Interviewer: The target is valyl-tRNA synthetase from Pseudomonas: MRFNYVALAMLALISMAPSAQAKGLNKQQIEMCRWGSDIARSAQHSKLSGTTLWRARENLKARKYPRAWMPKMALGITEQTYASRSRLQPASVKKTYYDGCIRHEQARQHLGRR

The starting minibinder is: DELFETLRREKRETAAGLSPEAASFLFAQFGGFVRELRQELKKHPGDREKIVAKYRAAWREIIRDALEKASQ

In silico complex, binder last:
Amino acid sequence: MRFNYVALAMLALISMAPSAQAKGLNKQQIEMCRWGSDIARSAQHSKLSGTTLWRARENLKARKYPRAWMPKMALGITEQTYASRSRLQPASVKKTYYDGCIRHEQARQHLGRR
Amino acid sequence: DELFETLRREKRETAAGLSPEAASFLFAQFGGFVRELRQELKKHPGDREKIVAKYRAAWREIIRDALEKASQ
Repeated sequence: MRFNYVALAMLALISMAPSAQAKGLNKQQIEMCRWGSDIARSAQHSKLSGTTLWRARENLKARKYPRAWMPKMALGITEQTYASRSRLQPASVKKTYYDGCIRHEQARQHLGRR
Repeated sequence: DELFETLRREKRETAAGLSPEAASFLFAQFGGFVRELRQELKKHPGDREKIVAKYRAAWREIIRDALEKASQ
């Protein structure tokens, strides 16, 4: 549930803003954002290649994941990518996702300090 | 075909009780699901019962996922 909200919010922040810097984030947060950005790239590639959402989800459900949080995040990112009408190149979607993920993690971290 | 009419009926009945977001999720999956089922049946006519059983299980999963979205 929280991951779906995070993924949706990150895509909604697509802008012409400079690349987000990972200031203040630990290695695990950065690795999560990089991993999620790779999923977003793959999902956009699949969408543009004509792979249906059904097949894309089945492929993700069949994968083995090293972390318990990864399957739900991958599904959420992929559903969000397919819901968008964007025809941007997969690399652009990857960058946009990564930047949004970093900014979201920084904002969440500041709020969580309280 | 009675199978596909059943799948379409179940889609409509399930969607009637869903939020717009959950119904959209269900519809977005249904087209691809049916297309692949038709392709598998055409490609492997001797395996119909096995293919139908596999895809009916997958259809139940799609319905379950849509209902879970509706509860969010």

Designer: No binder here has been made or tested, so all structures and outcomes are predictions.

Interviewer: If Phe33Met were the only change to the binder, would binding stay the same?

Designer: No, predicted binding rises sharply. Both side chains pack from helix 2 against target Trp54, but flexible methionine may fit the ring better. Binder Ala28 gains contact with target Leu53, and binder Gln29 moves its hydrogen bond from target Arg57 to the Trp54 backbone. This becomes the parent, the design we build on.

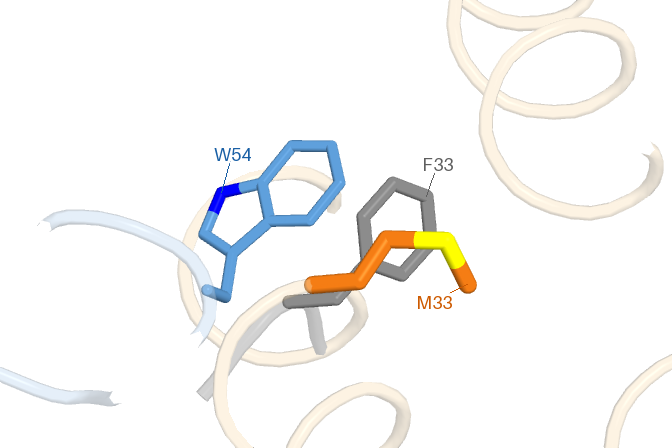
Phe33Met beside target Trp54, with the old side chain gray, the new one orange and the target blue. Only one of the repeated predictions is pictured each time, with dashes for its possible hydrogen bonds; the text counts only contacts that most of the models share.

Interviewer: In the model, does Phe25Val/Gln29Glu/Val52Glu tighten or loosen the complex?

Designer: It loosens it greatly, leaving no reliable pose. The parent's Phe25 lies against target Leu53, Arg57 and Glu79, which valine may be too small to span, but the three effects cannot be separated here.

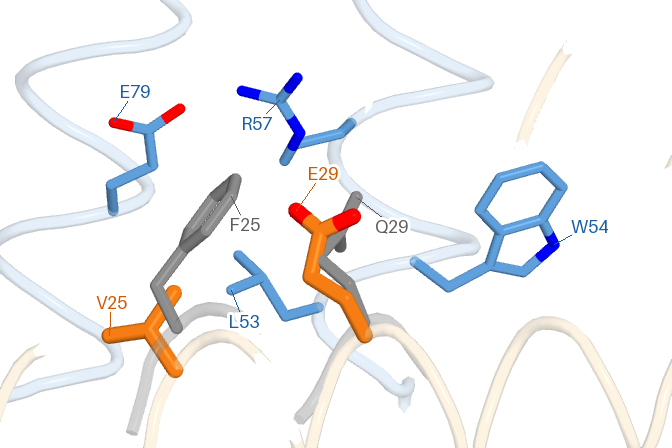
Gln29Glu and Phe25Val on the earlier pose, with target Leu53, Trp54, Arg57 and Glu79.

Interviewer: What is the expected outcome of Gln29Glu alone?

Designer: Likely much impaired, with uncertain placement. Binder Gln29 rests on target Leu53 and Trp54 and hydrogen-bonds to the latter's backbone. Putting a charge into that contact may be costly in this parent.

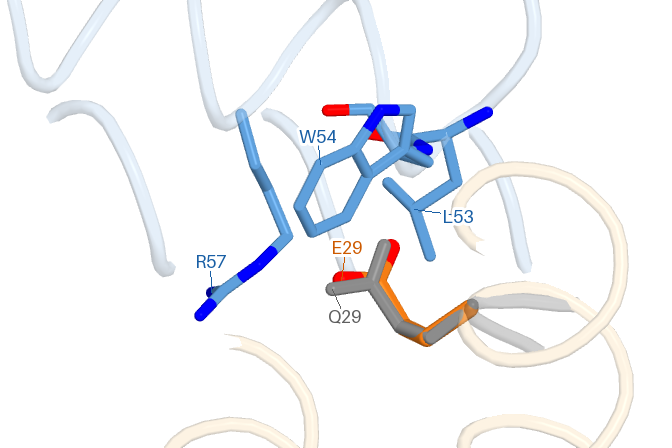
Gln29Glu on the earlier pose, with target Leu53, Trp54 and Arg57.

Interviewer: Suppose Ala28Ile were introduced. What would happen to binding?

Designer: It would probably weaken severely, and no clear pose emerges. Binder Ala28 already meets target Leu53, so a larger, branched side chain may not fit.

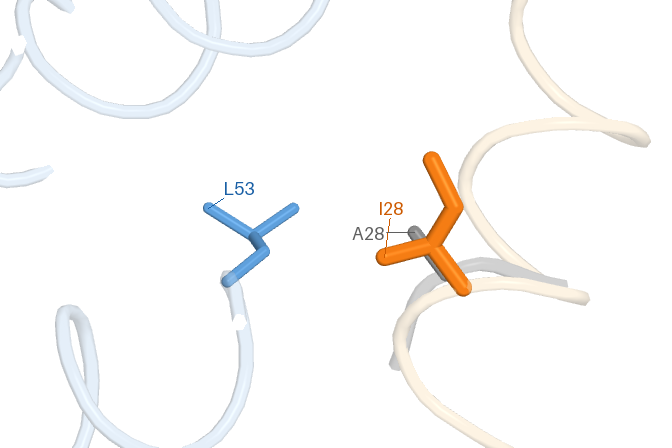
Ala28Ile on the earlier pose, with target Leu53.

Interviewer: With Ser24Glu as the only difference, would binding hold steady?

Designer: No, it is predicted to increase. Serine has no steady partner, whereas glutamate reaches from helix 2 to form a salt bridge with target Arg85. The pose shifts, bringing binder Lys54 onto target Trp54 and taking binder Phe25 off target Arg57 and Glu79. The substitution is kept.

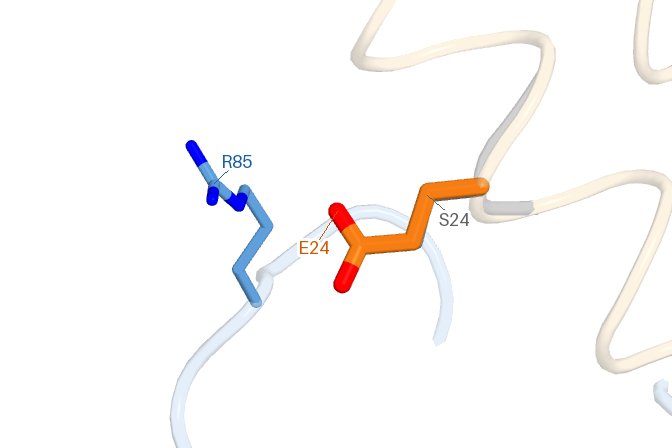
Ser24Glu with target Arg85, the old binder overlaid on the new pose.

Interviewer: Does Gly17Lys tighten or loosen the modelled complex?

Designer: It loosens it. Neither residue at this helix 1 position holds contact with the target, and the mixed gains and losses elsewhere offer no clear explanation.

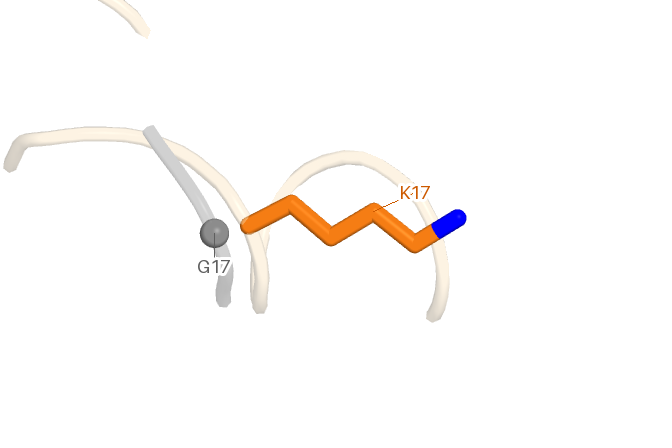
Gly17Lys, with no target residue near enough to draw.

Interviewer: How should Glu36Ile/Lys54Asn/Asp65Glu compare with the parent?

Designer: Binding is likely far poorer, with no dependable pose. Isoleucine cannot keep binder Glu36's salt bridge to target Arg55. The other substitutions may disturb binder Lys54's packing against target Trp54 and binder Asp65's bridge to target Arg57, so any could contribute.

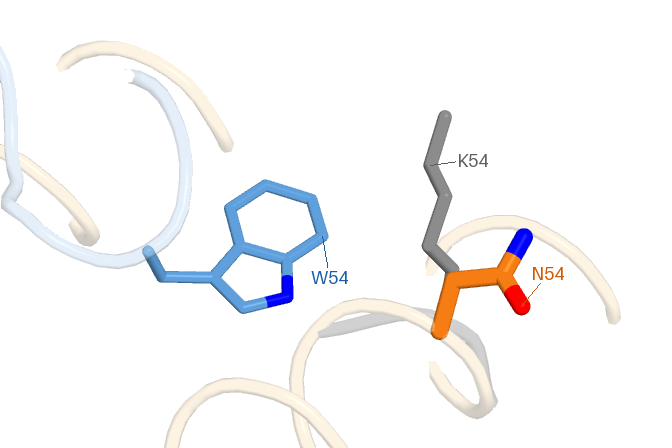
Lys54Asn on the earlier pose, with target Trp54.

Interviewer: Suppose Gln29Glu went into the parent now that it carries Glu24?

Designer: Binding would probably fall steeply. Glutamine touches target Thr52 and hydrogen-bonds to the Leu53 backbone. Glutamate keeps both contacts, adding packing with target Leu53 and a bond to the Trp54 backbone, so the contacts don't explain the loss. Perhaps its charge is poorly compensated without a salt bridge.

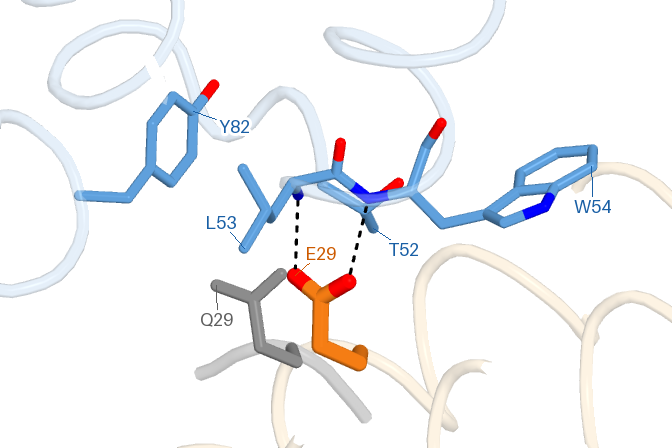
Gln29Glu with target Thr52, Leu53, Trp54 and Tyr82.

Interviewer: Would Lys50Arg alone leave binding unchanged?

Designer: No, predicted binding decreases. Neither side chain at this helix 3 site steadily touches the target, yet the pose shifts and binder Glu24 loses its bridge to target Arg85. The effect seems indirect.

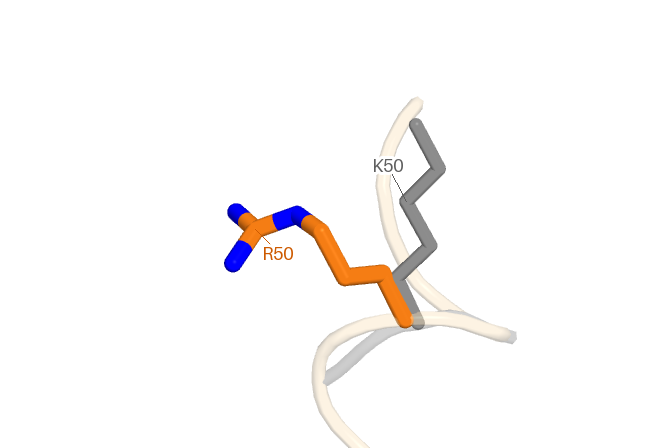
Lys50Arg, the old binder overlaid on the new pose, with no target residue near enough to draw.

Interviewer: Is the computed complex tighter or looser with Gly32Thr/Glu36Gln/Glu61Val?

Designer: Much looser, and its arrangement is uncertain. The binder gives up two acids: Glu36, paired with target Arg55, and Glu61, paired with target Arg57. Threonine might also crowd target Gly50 and Thr52, which the glycine just grazes.

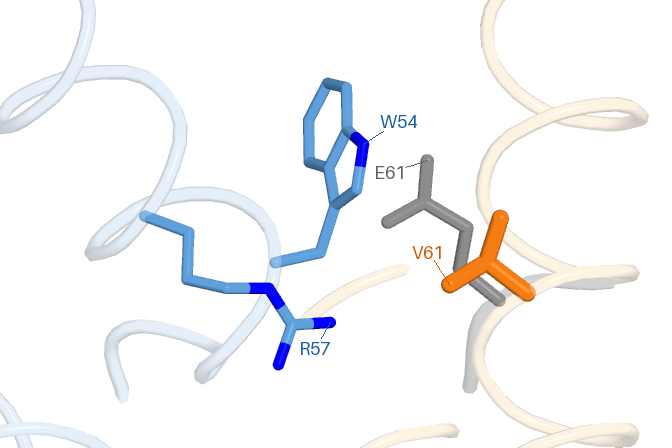
Glu61Val on the earlier pose, with target Trp54 and Arg57.

Interviewer: What is expected of Phe25Leu/Arg35Tyr/Tyr55Lys?

Designer: Likely a large loss, with no settled pose. Binder Phe25 and Arg35 only brush the target in this parent, while binder Tyr55 lies against target Trp54. Losing that aromatic contact is a plausible cause, though this step doesn't isolate it.

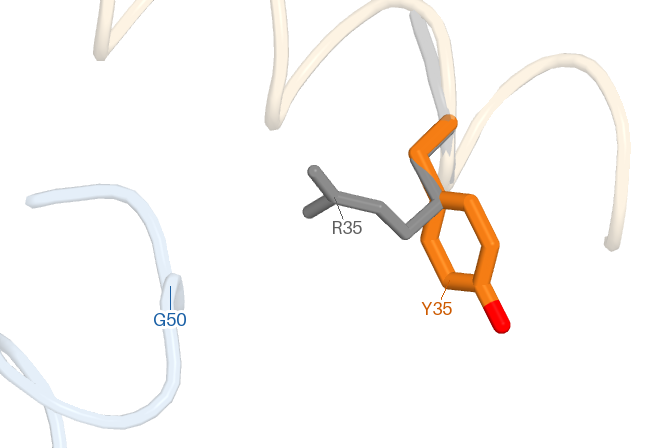
Arg35Tyr on the earlier pose, with target Gly50.

Interviewer: Suppose the binder took Gln29Glu/Arg35Gln/Arg60Lys. What then?

Designer: Binding would likely improve, and all three carry forward. In a shifted pose, binder Glu29 lies against target Leu53, Trp54 and Arg57, hydrogen-bonds to the Trp54 backbone and forms a salt bridge with Arg57. Binder Phe25 returns to target Leu53, Arg57 and Glu79, while binder Glu24 loses its bridge.

Gln29Glu alone fares badly in the same parent, so one or both companions apparently matter, perhaps by favoring a pose that gives the charge a partner. How is unclear, since binder Gln35 only skims target Thr52 and binder Lys60 has no steady contact.

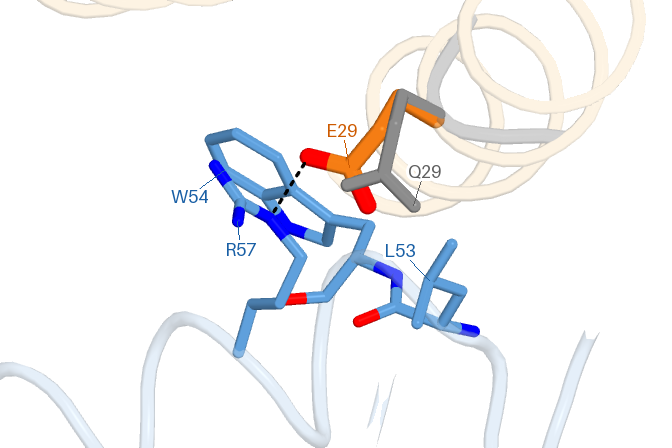
Gln29Glu with target Leu53, Trp54 and Arg57, the old binder overlaid on the new pose.

Interviewer: If Ile62Glu were the only difference from this new parent, would binding be the same?

Designer: No, it is predicted to drop sharply, with no trustworthy pose. Binder Ile62 gives target Trp54 a nonpolar surface on helix 3, which a carboxylate probably cannot replace.

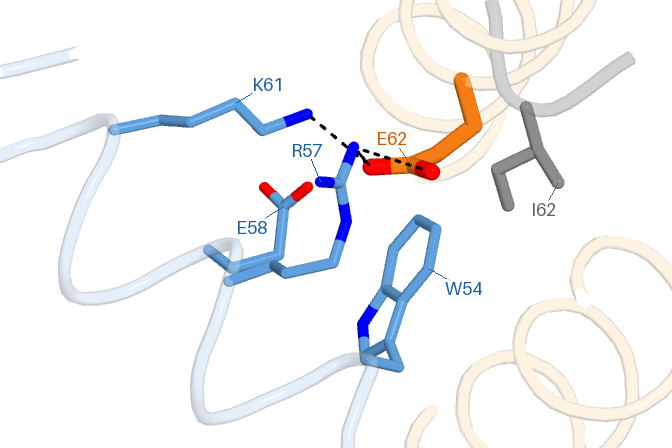
Ile62Glu with target Trp54, Arg57, Glu58 and Lys61.

Interviewer: Does Ala28Ile/Met33Ile/Glu36Trp tighten or loosen the modelled complex?

Designer: It loosens it greatly, and placement becomes unreliable. Binder Ala28 meets target Leu53, while binder Met33 and Glu36 both meet target Trp54. Added branching and bulk may spoil that fit, and tryptophan cannot form a salt bridge with target Arg55.

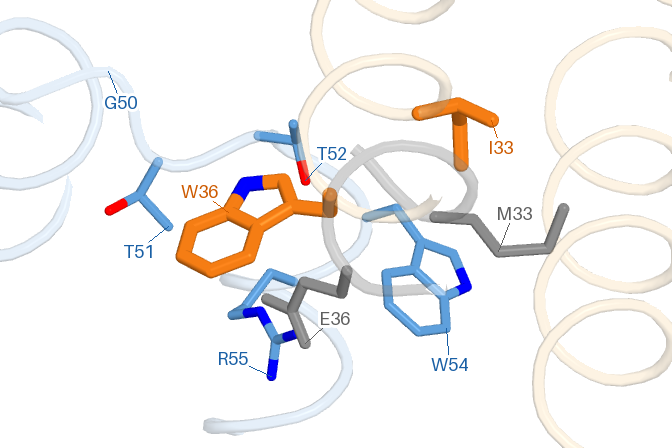
Glu36Trp and Met33Ile with target Thr52, Trp54, Arg55 and their neighbors.

Interviewer: Give the expected outcome of Glu29Asp.

Designer: Likely much impaired, without a clear pose. Aspartate keeps the charge but is one carbon shorter, so it may not reach both target Arg57 and the Trp54 backbone.

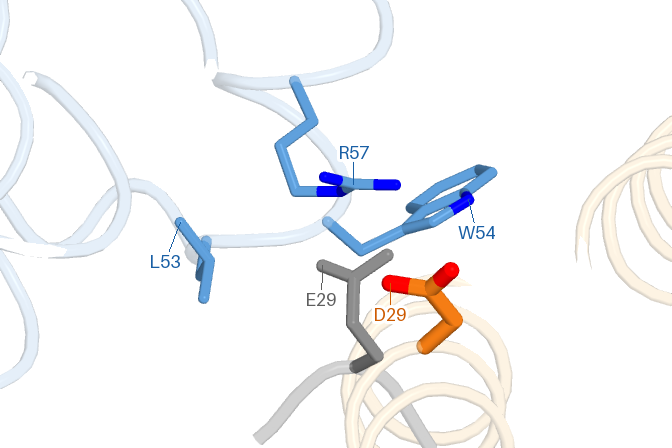
Glu29Asp with target Leu53, Trp54 and Arg57.

Interviewer: What would happen with Glu29Val?

Designer: Binding would probably weaken greatly, leaving the pose unresolved. Valine's short, nonpolar side chain can supply neither the hydrogen bond nor the salt bridge to target Arg57.

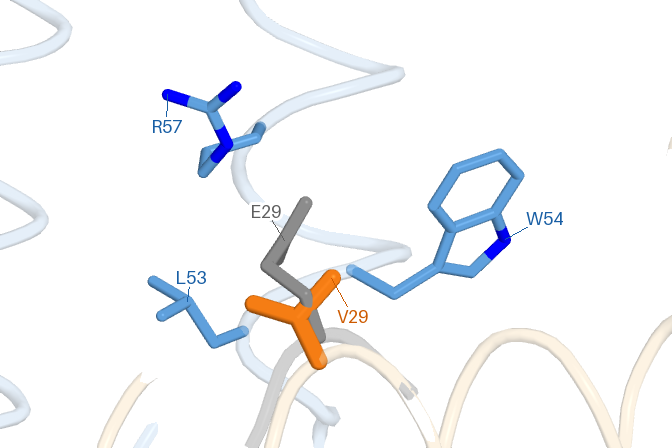
Glu29Val on the earlier pose, with target Leu53, Trp54 and Arg57.

Interviewer: Would binding stay level with Glu29Lys/Gln35Phe/Tyr55Gln?

Designer: No, computed binding falls far, with no convincing pose. Lysine would put a positive charge beside target Arg57, and binder Tyr55's ring is no longer there for target Trp54. Either could hurt, as could the new phenylalanine.

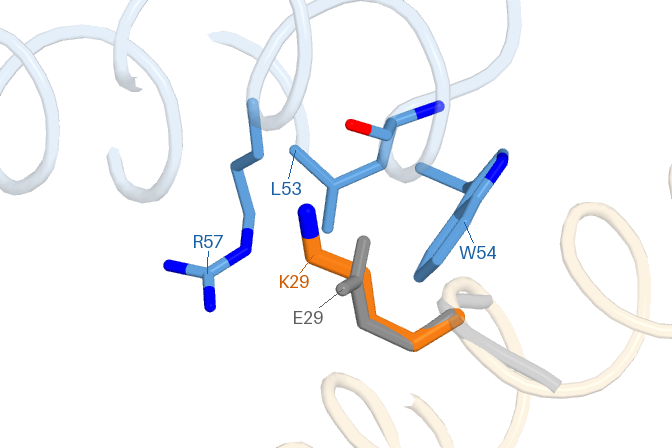
Glu29Lys on the earlier pose, with target Leu53, Trp54 and Arg57.

Interviewer: In the model, does Glu36Trp by itself tighten or loosen things?

Designer: It loosens the complex severely, and the binder has no firm placement. Its Glu36 packs against and hydrogen-bonds to target Trp54 while pairing with target Arg55. A bulky, neutral ring probably cannot fill those roles together.

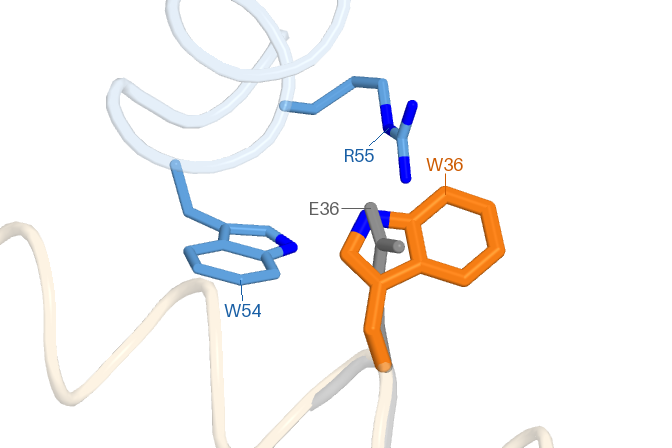
Glu36Trp on the earlier pose, with target Trp54 and Arg55.

Interviewer: How is Glu61Lys expected to fare against the parent?

Designer: Likely far worse. Binder Glu61 lightly touches the target's Lys61, so the substitution brings two positive charges together, and they presumably repel. Binder Phe25 also leaves target Leu53, and binder Glu36 loses its hydrogen bond to target Trp54.

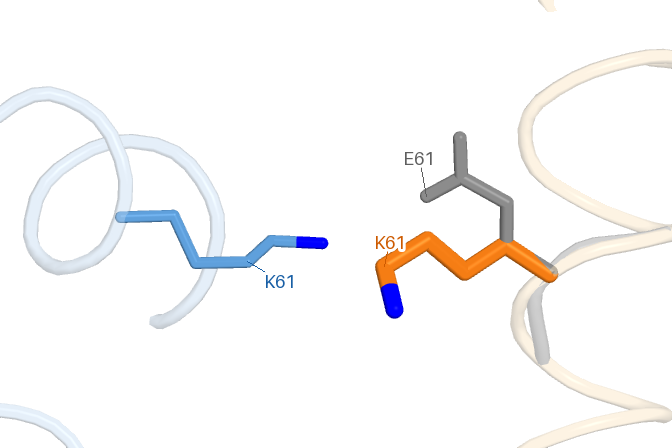
Glu61Lys with target Lys61, the old binder overlaid on the new pose.

Interviewer: Which design comes out best overall?

Designer: The one carrying Ser24Glu/Gln29Glu/Phe33Met/Arg35Gln/Arg60Lys, which has a confidently modelled interface and is predicted to bind far better than the start: DELFETLRREKRETAAGLSPEAAEFLFAEFGGMVQELRQELKKHPGDREKIVAKYRAAWKEIIRDALEKASQ

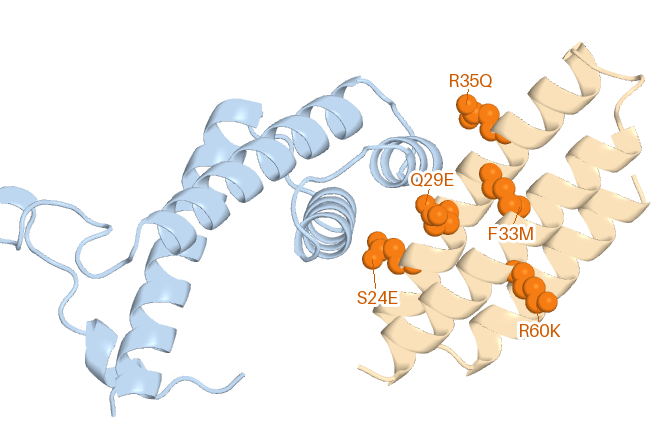
The whole final complex, with the target pale blue, the binder pale orange and side chains that differ from the start as orange spheres.

Interviewer: What does this target want from a binder?

Designer: The predictions favor a largely nonpolar cradle for target Trp54, built from binder Met33, Tyr55, Ala58 and Ile62, with methionine preferred to phenylalanine at 33. Beside it, the binder's small Ala28 and aromatic Phe25 cover target Leu53.

Around that core they favor complementary charges: binder Glu36 for target Arg55, binder Glu29 and Asp65 for target Arg57, and binder Lys69 for target Glu79. Position 29 depends on context. Glutamate is favored only in the design where it pairs with the arginine, and there both its length and its charge appear to matter.

They disfavor isoleucine's bulk at binder position 28, tryptophan at 36, an acid at 62 and a positive charge at 61. Even positions away from the interface, such as 17 and 50, can lower predicted binding when changed.